Interviewer: The target is an antibiotic biosynthesis monooxygenase from an unclassified Bermanella, possibly just one domain of it.

Target sequence: MIKVIIERNIAEGLELNYSDAIRTTLKAVLEAPGYISSQSLTDIHRPNHRLIVINWTSVQAWEKWQSSEERKNALANITPILEGGEKITVAEVR

Starting nanobody, numbered sequentially along the chain: QVQLVESGGGLVQAGDSLRLSCAASGRSISDLAIAWFRQAPGKEREFVAAIIVRLGIIYYADSVRGRFTISKDNAKNTVNLRMNSLKSEDTAIYYCAAIDASRLQGLARPESWEYWGQGTQVTVSS

Computed backbone of the complex, before any changes:
Amino acid sequence: MIKVIIERNIAEGLELNYSDAIRTTLKAVLEAPGYISSQSLTDIHRPNHRLIVINWTSVQAWEKWQSSEERKNALANITPILEGGEKITVAEVR
Amino acid sequence: QVQLVESGGGLVQAGDSLRLSCAASGRSISDLAIAWFRQAPGKEREFVAAIIVRLGIIYYADSVRGRFTISKDNAKNTVNLRMNSLKSEDTAIYYCAAIDASRLQGLARPESWEYWGQGTQVTVSS
Repeated sequence: MIKVIIERNIAEGLELNYSDAIRTTLKAVLEAPGYISSQSLTDIHRPNHRLIVINWTSVQAWEKWQSSEERKNALANITPILEGGEKITVAEVR
Repeated sequence: QVQLVESGGGLVQAGDSLRLSCAASGRSISDLAIAWFRQAPGKEREFVAAIIVRLGIIYYADSVRGRFTISKDNAKNTVNLRMNSLKSEDTAIYYCAAIDASRLQGLARPESWEYWGQGTQVTVSS
């Protein structure tokens, strides 16, 4: 089991657009093989700095989702409203 | 290589509606992302709304969400902004902007956009 940590910075004034886009992304990822669970977090000191912690059964399951058409389509709605890109960290559960 | 001409601005009363049009030439809007920005006196240019034309994906600044509607007309090669329930805070010069849809990144920043119109004045009196 692994954790994938995704960090994003949302453009000011587009927080509602992000909330909508995340809902759609969650619907898509729930069907991905090897997906376990996810948690959306907001940085207390920088509210537009958002984090998602996603649990996957394996690195291979994450990599298949990461390169999938489904993720690409979901990301197409999100990427334009980000400041910069997203930062992805793949970590072992200890 | 893309020219944009805005129209439809004017003086209206608070609560009124206006429709702005952005006419594009040089390229089909189906290859573009098109946005509206606005600039009030003494303020920085701010994002209002955008559409990724081919995909029909639409974004609104939170401040205009529910009041403004962006739409496309491929036959006329135009993008329109219908502005309902106008407030004095909406007073600004409204600019149309465009970029190749495949290169859109950071849509809220004016520097992310390649082509700009000359602007059309919208004035909302109370």

Designer: Every structure and outcome here is a computed prediction, and none is a laboratory measurement.

Interviewer: The first swap is G to K at position 106, in the binder's CDR3. The glycine makes a backbone-to-backbone hydrogen bond with the target's P80. What happens?

Designer: The predicted effect is positive, and this variant becomes the running best. K106 keeps that bond, and the binder's I57 now rests against the target's N77. Replacing a flexible glycine may steady the loop.

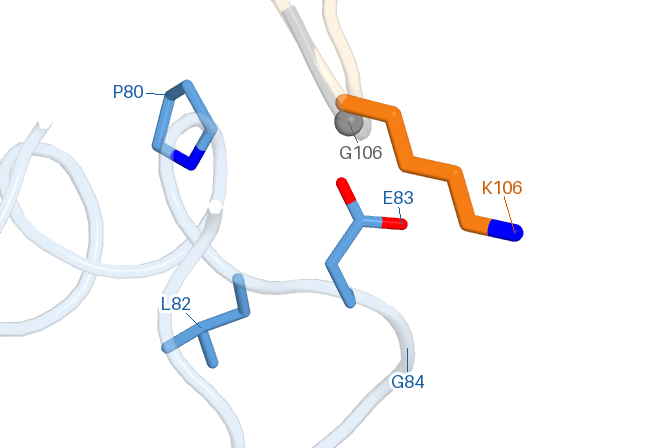
G to K at position 106 near the target's P80, L82, E83 and G84, with the old side chain gray, the new one orange and target residues blue. Only one of the repeated predictions is pictured each time, with dashes for its possible hydrogen bonds; the text goes by what most predictions agree on, which may be fewer bonds.

Interviewer: Next door is L to E at position 107. The leucine bonds to the target's P80 through its backbone and lies against P80 and I81.

Designer: This variant is expected to be a much weaker binder, and the prediction cannot place it reliably on the target. A carboxylate probably pays heavily for giving up water beside two nonpolar residues.

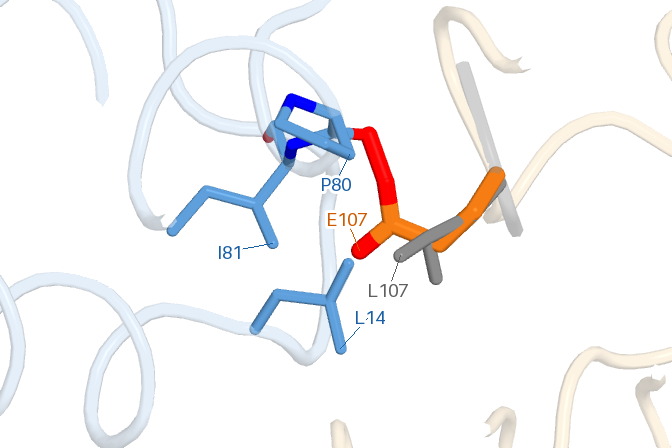
L to E at position 107, with the target's L14, P80 and I81.

Interviewer: What about Y to K at position 59, in CDR2? The tyrosine touches the target's N17, N77, P80 and I81 and hydrogen-bonds to the N77 backbone.

Designer: The predicted effect is strongly negative, with no dependable binding arrangement emerging. A thin, charged lysine is probably a poor substitute for a ring that covers so much surface.

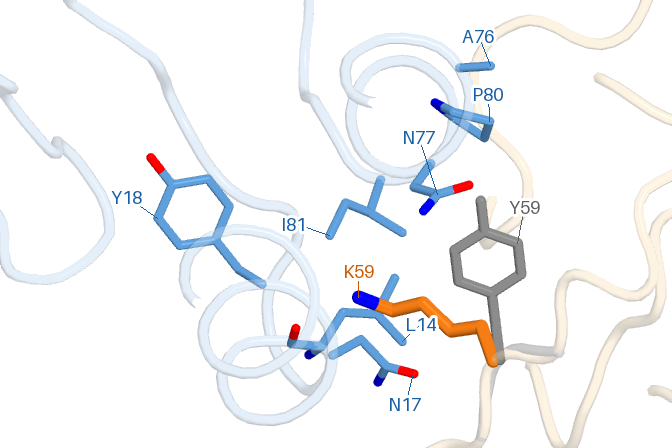
Y to K at position 59, laid onto the earlier design's pose, with the target's L14, N17, Y18, A76, N77, P80 and I81.

Interviewer: And Y to W at position 59, replacing that same ring and its bond to the target's N77?

Designer: That is expected to be a much stronger binder, and it takes over as the running best. W59 touches the same four target residues and keeps the hydrogen bond. Since the partners are unchanged, I infer that the larger ring covers them more fully, while its NH can still serve as a donor.

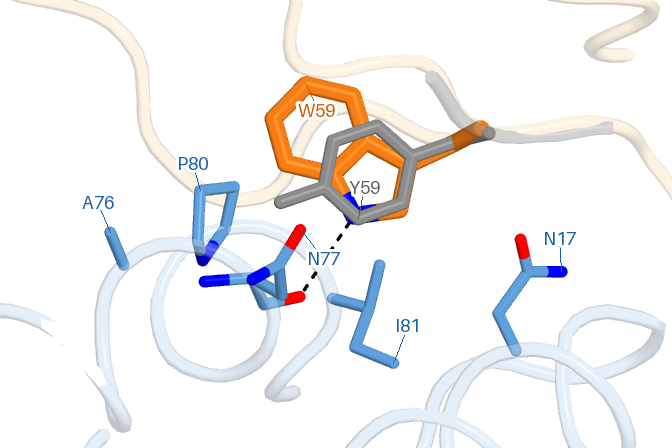
Y to W at position 59, with the target's N17, A76, N77, P80 and I81.

Interviewer: Back in CDR3, there is A to K at position 108. The alanine only grazes the target's A11 and L14.

Designer: The predicted effect is neutral, so A108 stays. The lysine reaches the target's E12 backbone with a hydrogen bond and leans on L14. Those gains may be offset by the cost of pinning down a flexible chain.

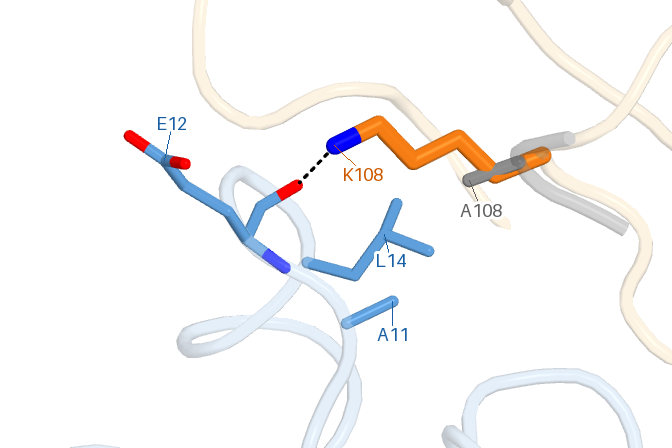
A to K at position 108, with the target's A11, E12 and L14.

Interviewer: How does W to L at position 59 fare? The tryptophan spans the target's N17, N77, P80 and I81 and bonds to the N77 backbone.

Designer: A far weaker binder is expected. Leucine holds on to N17 and I81 but loses P80 and N77, hydrogen bond included. Being hydrophobic seems insufficient here without a ring's breadth and a donor group.

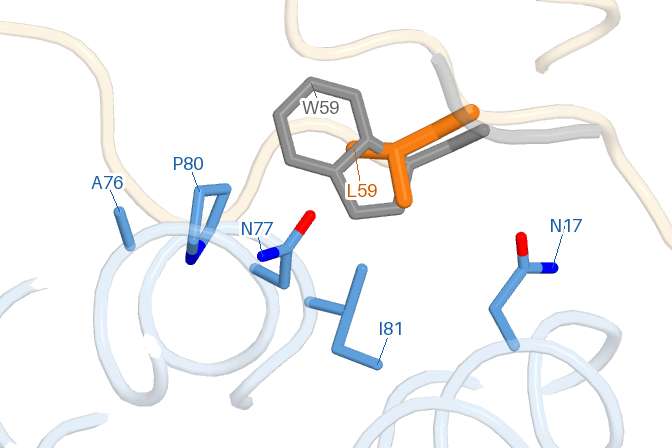
W to L at position 59, with the target's N17, A76, N77, P80 and I81.

Interviewer: Take K to R at position 106, where the lysine's contact is its backbone bond to the target's P80.

Designer: Predicted binding is essentially unchanged, and the running best keeps K106. Arginine makes the same bond, as one might expect when the contact belongs to the main chain.

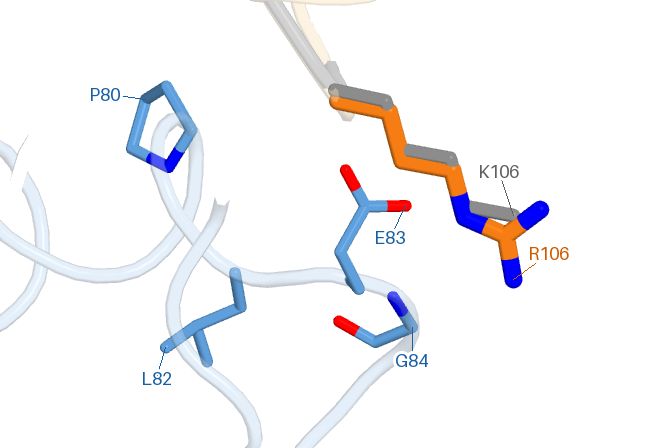
K to R at position 106, with the target's P80, L82, E83 and G84.

Interviewer: What comes of L to N at position 107, given the leucine's backbone bond to the target's P80 and its packing against P80 and I81?

Designer: The predicted effect is negative. Asparagine preserves both interactions with P80 but no longer reaches I81. Its size is close to leucine's, so the likely problem is a polar amide in nonpolar surroundings.

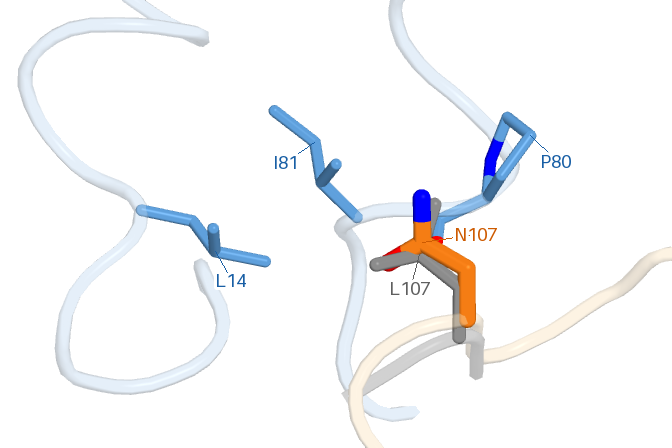
L to N at position 107, with the target's L14, P80 and I81.

Interviewer: Then there is K to V at position 106, again at the backbone link to the target's P80.

Designer: This one is expected to be a weaker binder. The bond disappears, and valine only brushes the target's P80, L82 and E83. The binder's I57 also leaves N77, and its L104 leaves P80. Valine branches right beside the backbone, which may force this loop into a less suitable shape.

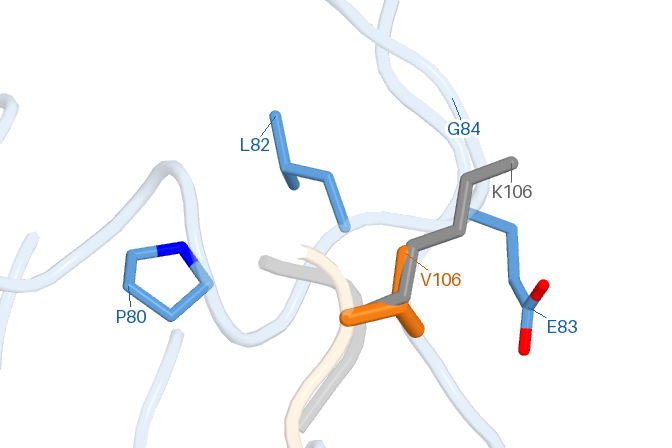
K to V at position 106, with the target's P80, L82, E83 and G84.

Interviewer: Elsewhere in CDR3 comes L to Y at position 104. That leucine sits against the target's P80.

Designer: Here the predicted effect is negative. Tyrosine still touches P80, but its neighbors rearrange. The binder's K106 trades its P80 bond for bonds to the target's T79 and G84 backbones, while I57 loses the target's N77 and L107 loses I81. The bulkier ring may be nudging the binder out of position.

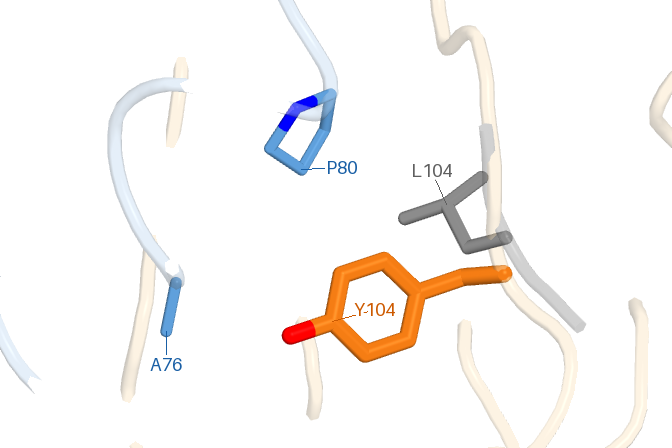
L to Y at position 104, with the target's A76 and P80.

Interviewer: What about R to Q at position 109? The arginine forms a salt bridge with the target's E83.

Designer: The predicted effect is negligible, and R109 remains. Glutamine makes only glancing contact with E83, so the salt bridge seems to contribute little, perhaps because water competes for both charges.

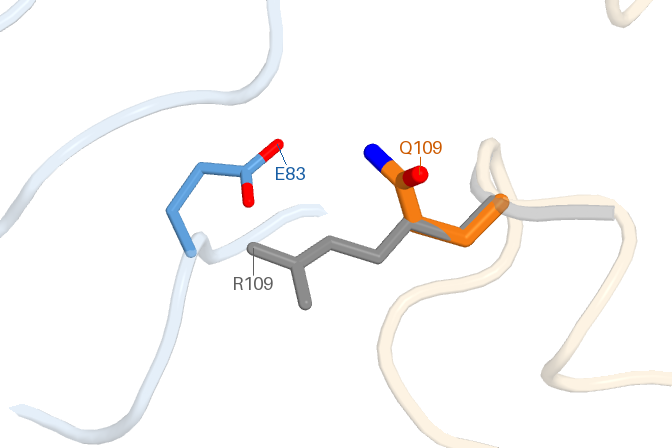
R to Q at position 109, with the target's E83.

Interviewer: Consider L to Y at position 107, replacing the leucine that lies on the target's P80 and I81.

Designer: The predicted effect is large and negative, and the variant finds no trustworthy placement on the target. The space probably cannot hold a long, rigid ring, even a mostly nonpolar one.

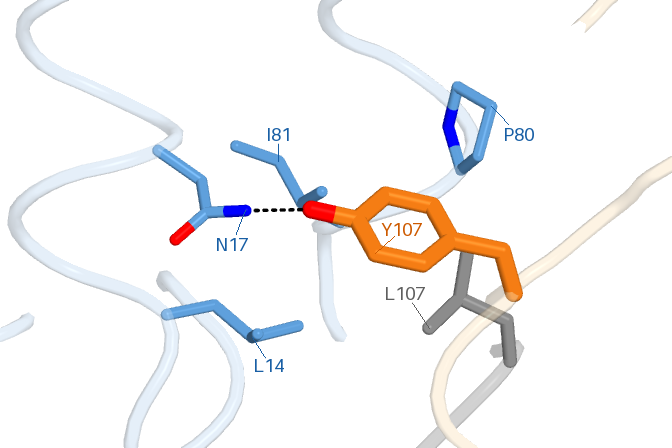
L to Y at position 107, with the target's L14, N17, P80 and I81.

Interviewer: And L to N at position 104, where the leucine touches the target's P80?

Designer: It is expected to bind about as well as the running best, which keeps L104. Asparagine has no lasting contact with the target. The binder's K106 again switches from the target's P80 to T79 and G84, and L107 lets go of I81. Apparently neither these shifts nor the loss of leucine's own contact need be costly.

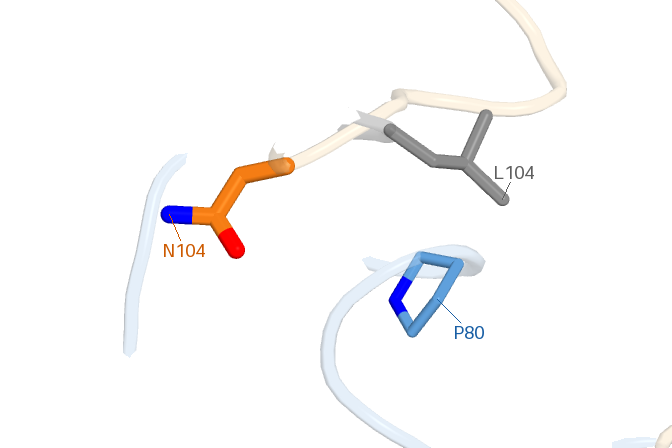
L to N at position 104, with the target's P80.

Interviewer: How about L to R at position 104, exchanging that same contact with the target's P80?

Designer: We expect a weaker binder. Arginine just skims the target's A76 and P80, the binder's L107 loses I81, and its I57 loses N77. That last contact also goes with tyrosine but survives with asparagine, which suggests that long side chains here disturb the fit of CDR2.

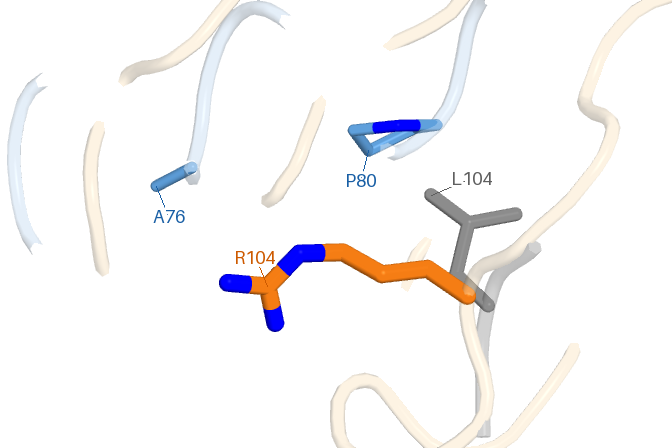
L to R at position 104, with the target's A76 and P80.

Interviewer: Now K to S at position 106, where the lysine's backbone bonds to the target's P80.

Designer: No real change is predicted, so lysine stays. Serine maintains the bond, which argues against a need for length or positive charge. Lysine, arginine and serine all have a side chain without valine's early branch, and that may be what suits the loop.

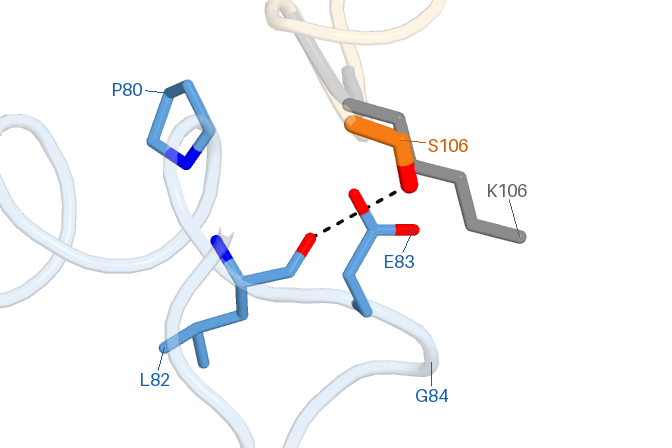
K to S at position 106, with the target's P80, L82, E83 and G84.

Interviewer: What does W to I at position 59 do? The tryptophan covers the target's N17, N77, P80 and I81 and bonds to N77.

Designer: Its predicted effect is negative. Isoleucine touches only I81. CDR3 loosens too, with L104 and K106 losing the target's P80 and L107 losing I81, so the ring may help seat that loop. The contacts don't explain why isoleucine costs less than leucine.

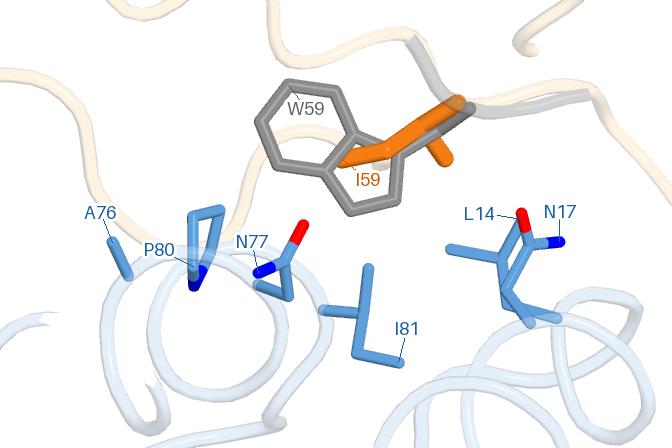
W to I at position 59, with the target's L14, N17, A76, N77, P80 and I81.

Interviewer: And L to V at position 107? The leucine has its backbone bond to the target's P80 and packs against P80 and I81.

Designer: This variant is expected to be a stronger binder and becomes the running best. Valine keeps both interactions with P80 but gives up I81. The binder's L104 leaves P80, and K106 exchanges its P80 bond for packing there, gaining bonds to the target's T79 and L82 backbones. A smaller nonpolar group may let the loop settle more comfortably. Asparagine also loses I81, so its polarity looks like the real drawback.

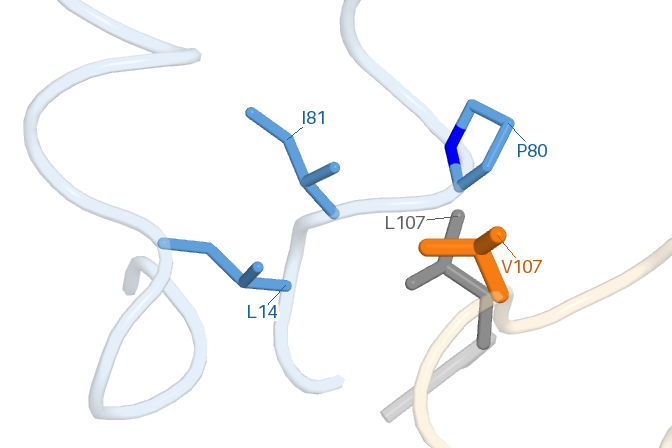
L to V at position 107, with the target's L14, P80 and I81.

Interviewer: Which design comes out best overall?

Designer: The one combining W59, K106 and V107. It is expected to be a much stronger binder than the starting nanobody, and its interface is predicted with confidence.

Final sequence: QVQLVESGGGLVQAGDSLRLSCAASGRSISDLAIAWFRQAPGKEREFVAAIIVRLGIIWYADSVRGRFTISKDNAKNTVNLRMNSLKSEDTAIYYCAAIDASRLQKVARPESWEYWGQGTQVTVSS

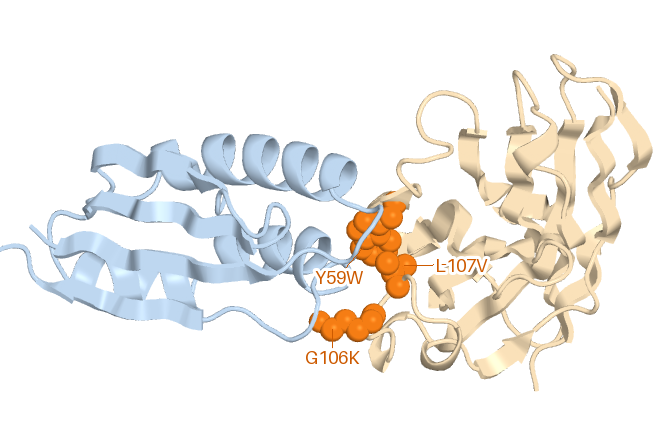
The whole final complex, with the target pale blue, the binder pale orange and the side chains that differ from the start as orange spheres.

Interviewer: So what does this target want from a binder?

Designer: The predictions favor close coverage of the target's P80 and its neighbors. Binder position 59 does best with a broad aromatic ring that can bond to the target's N77 backbone, ideally tryptophan, while aliphatic residues and lysine fall short. Position 107 prefers a compact nonpolar side chain, with its backbone bonded to the target's P80. Avoid charge, polarity or a large ring there.

At position 106, lysine, arginine and serine do comparably well, whereas glycine and valine are less favored. Position 104 tolerates leucine or asparagine, but tyrosine and arginine are best avoided. Positive charge at 108 or 109 makes little predicted difference.

The binder's framework supplies the other side of the interface, with F47 on the target's L14, Y60 bonded to N17, D62 along G13 to L16, and R65 paired with D20. None of these is varied, so their preferences remain unknown.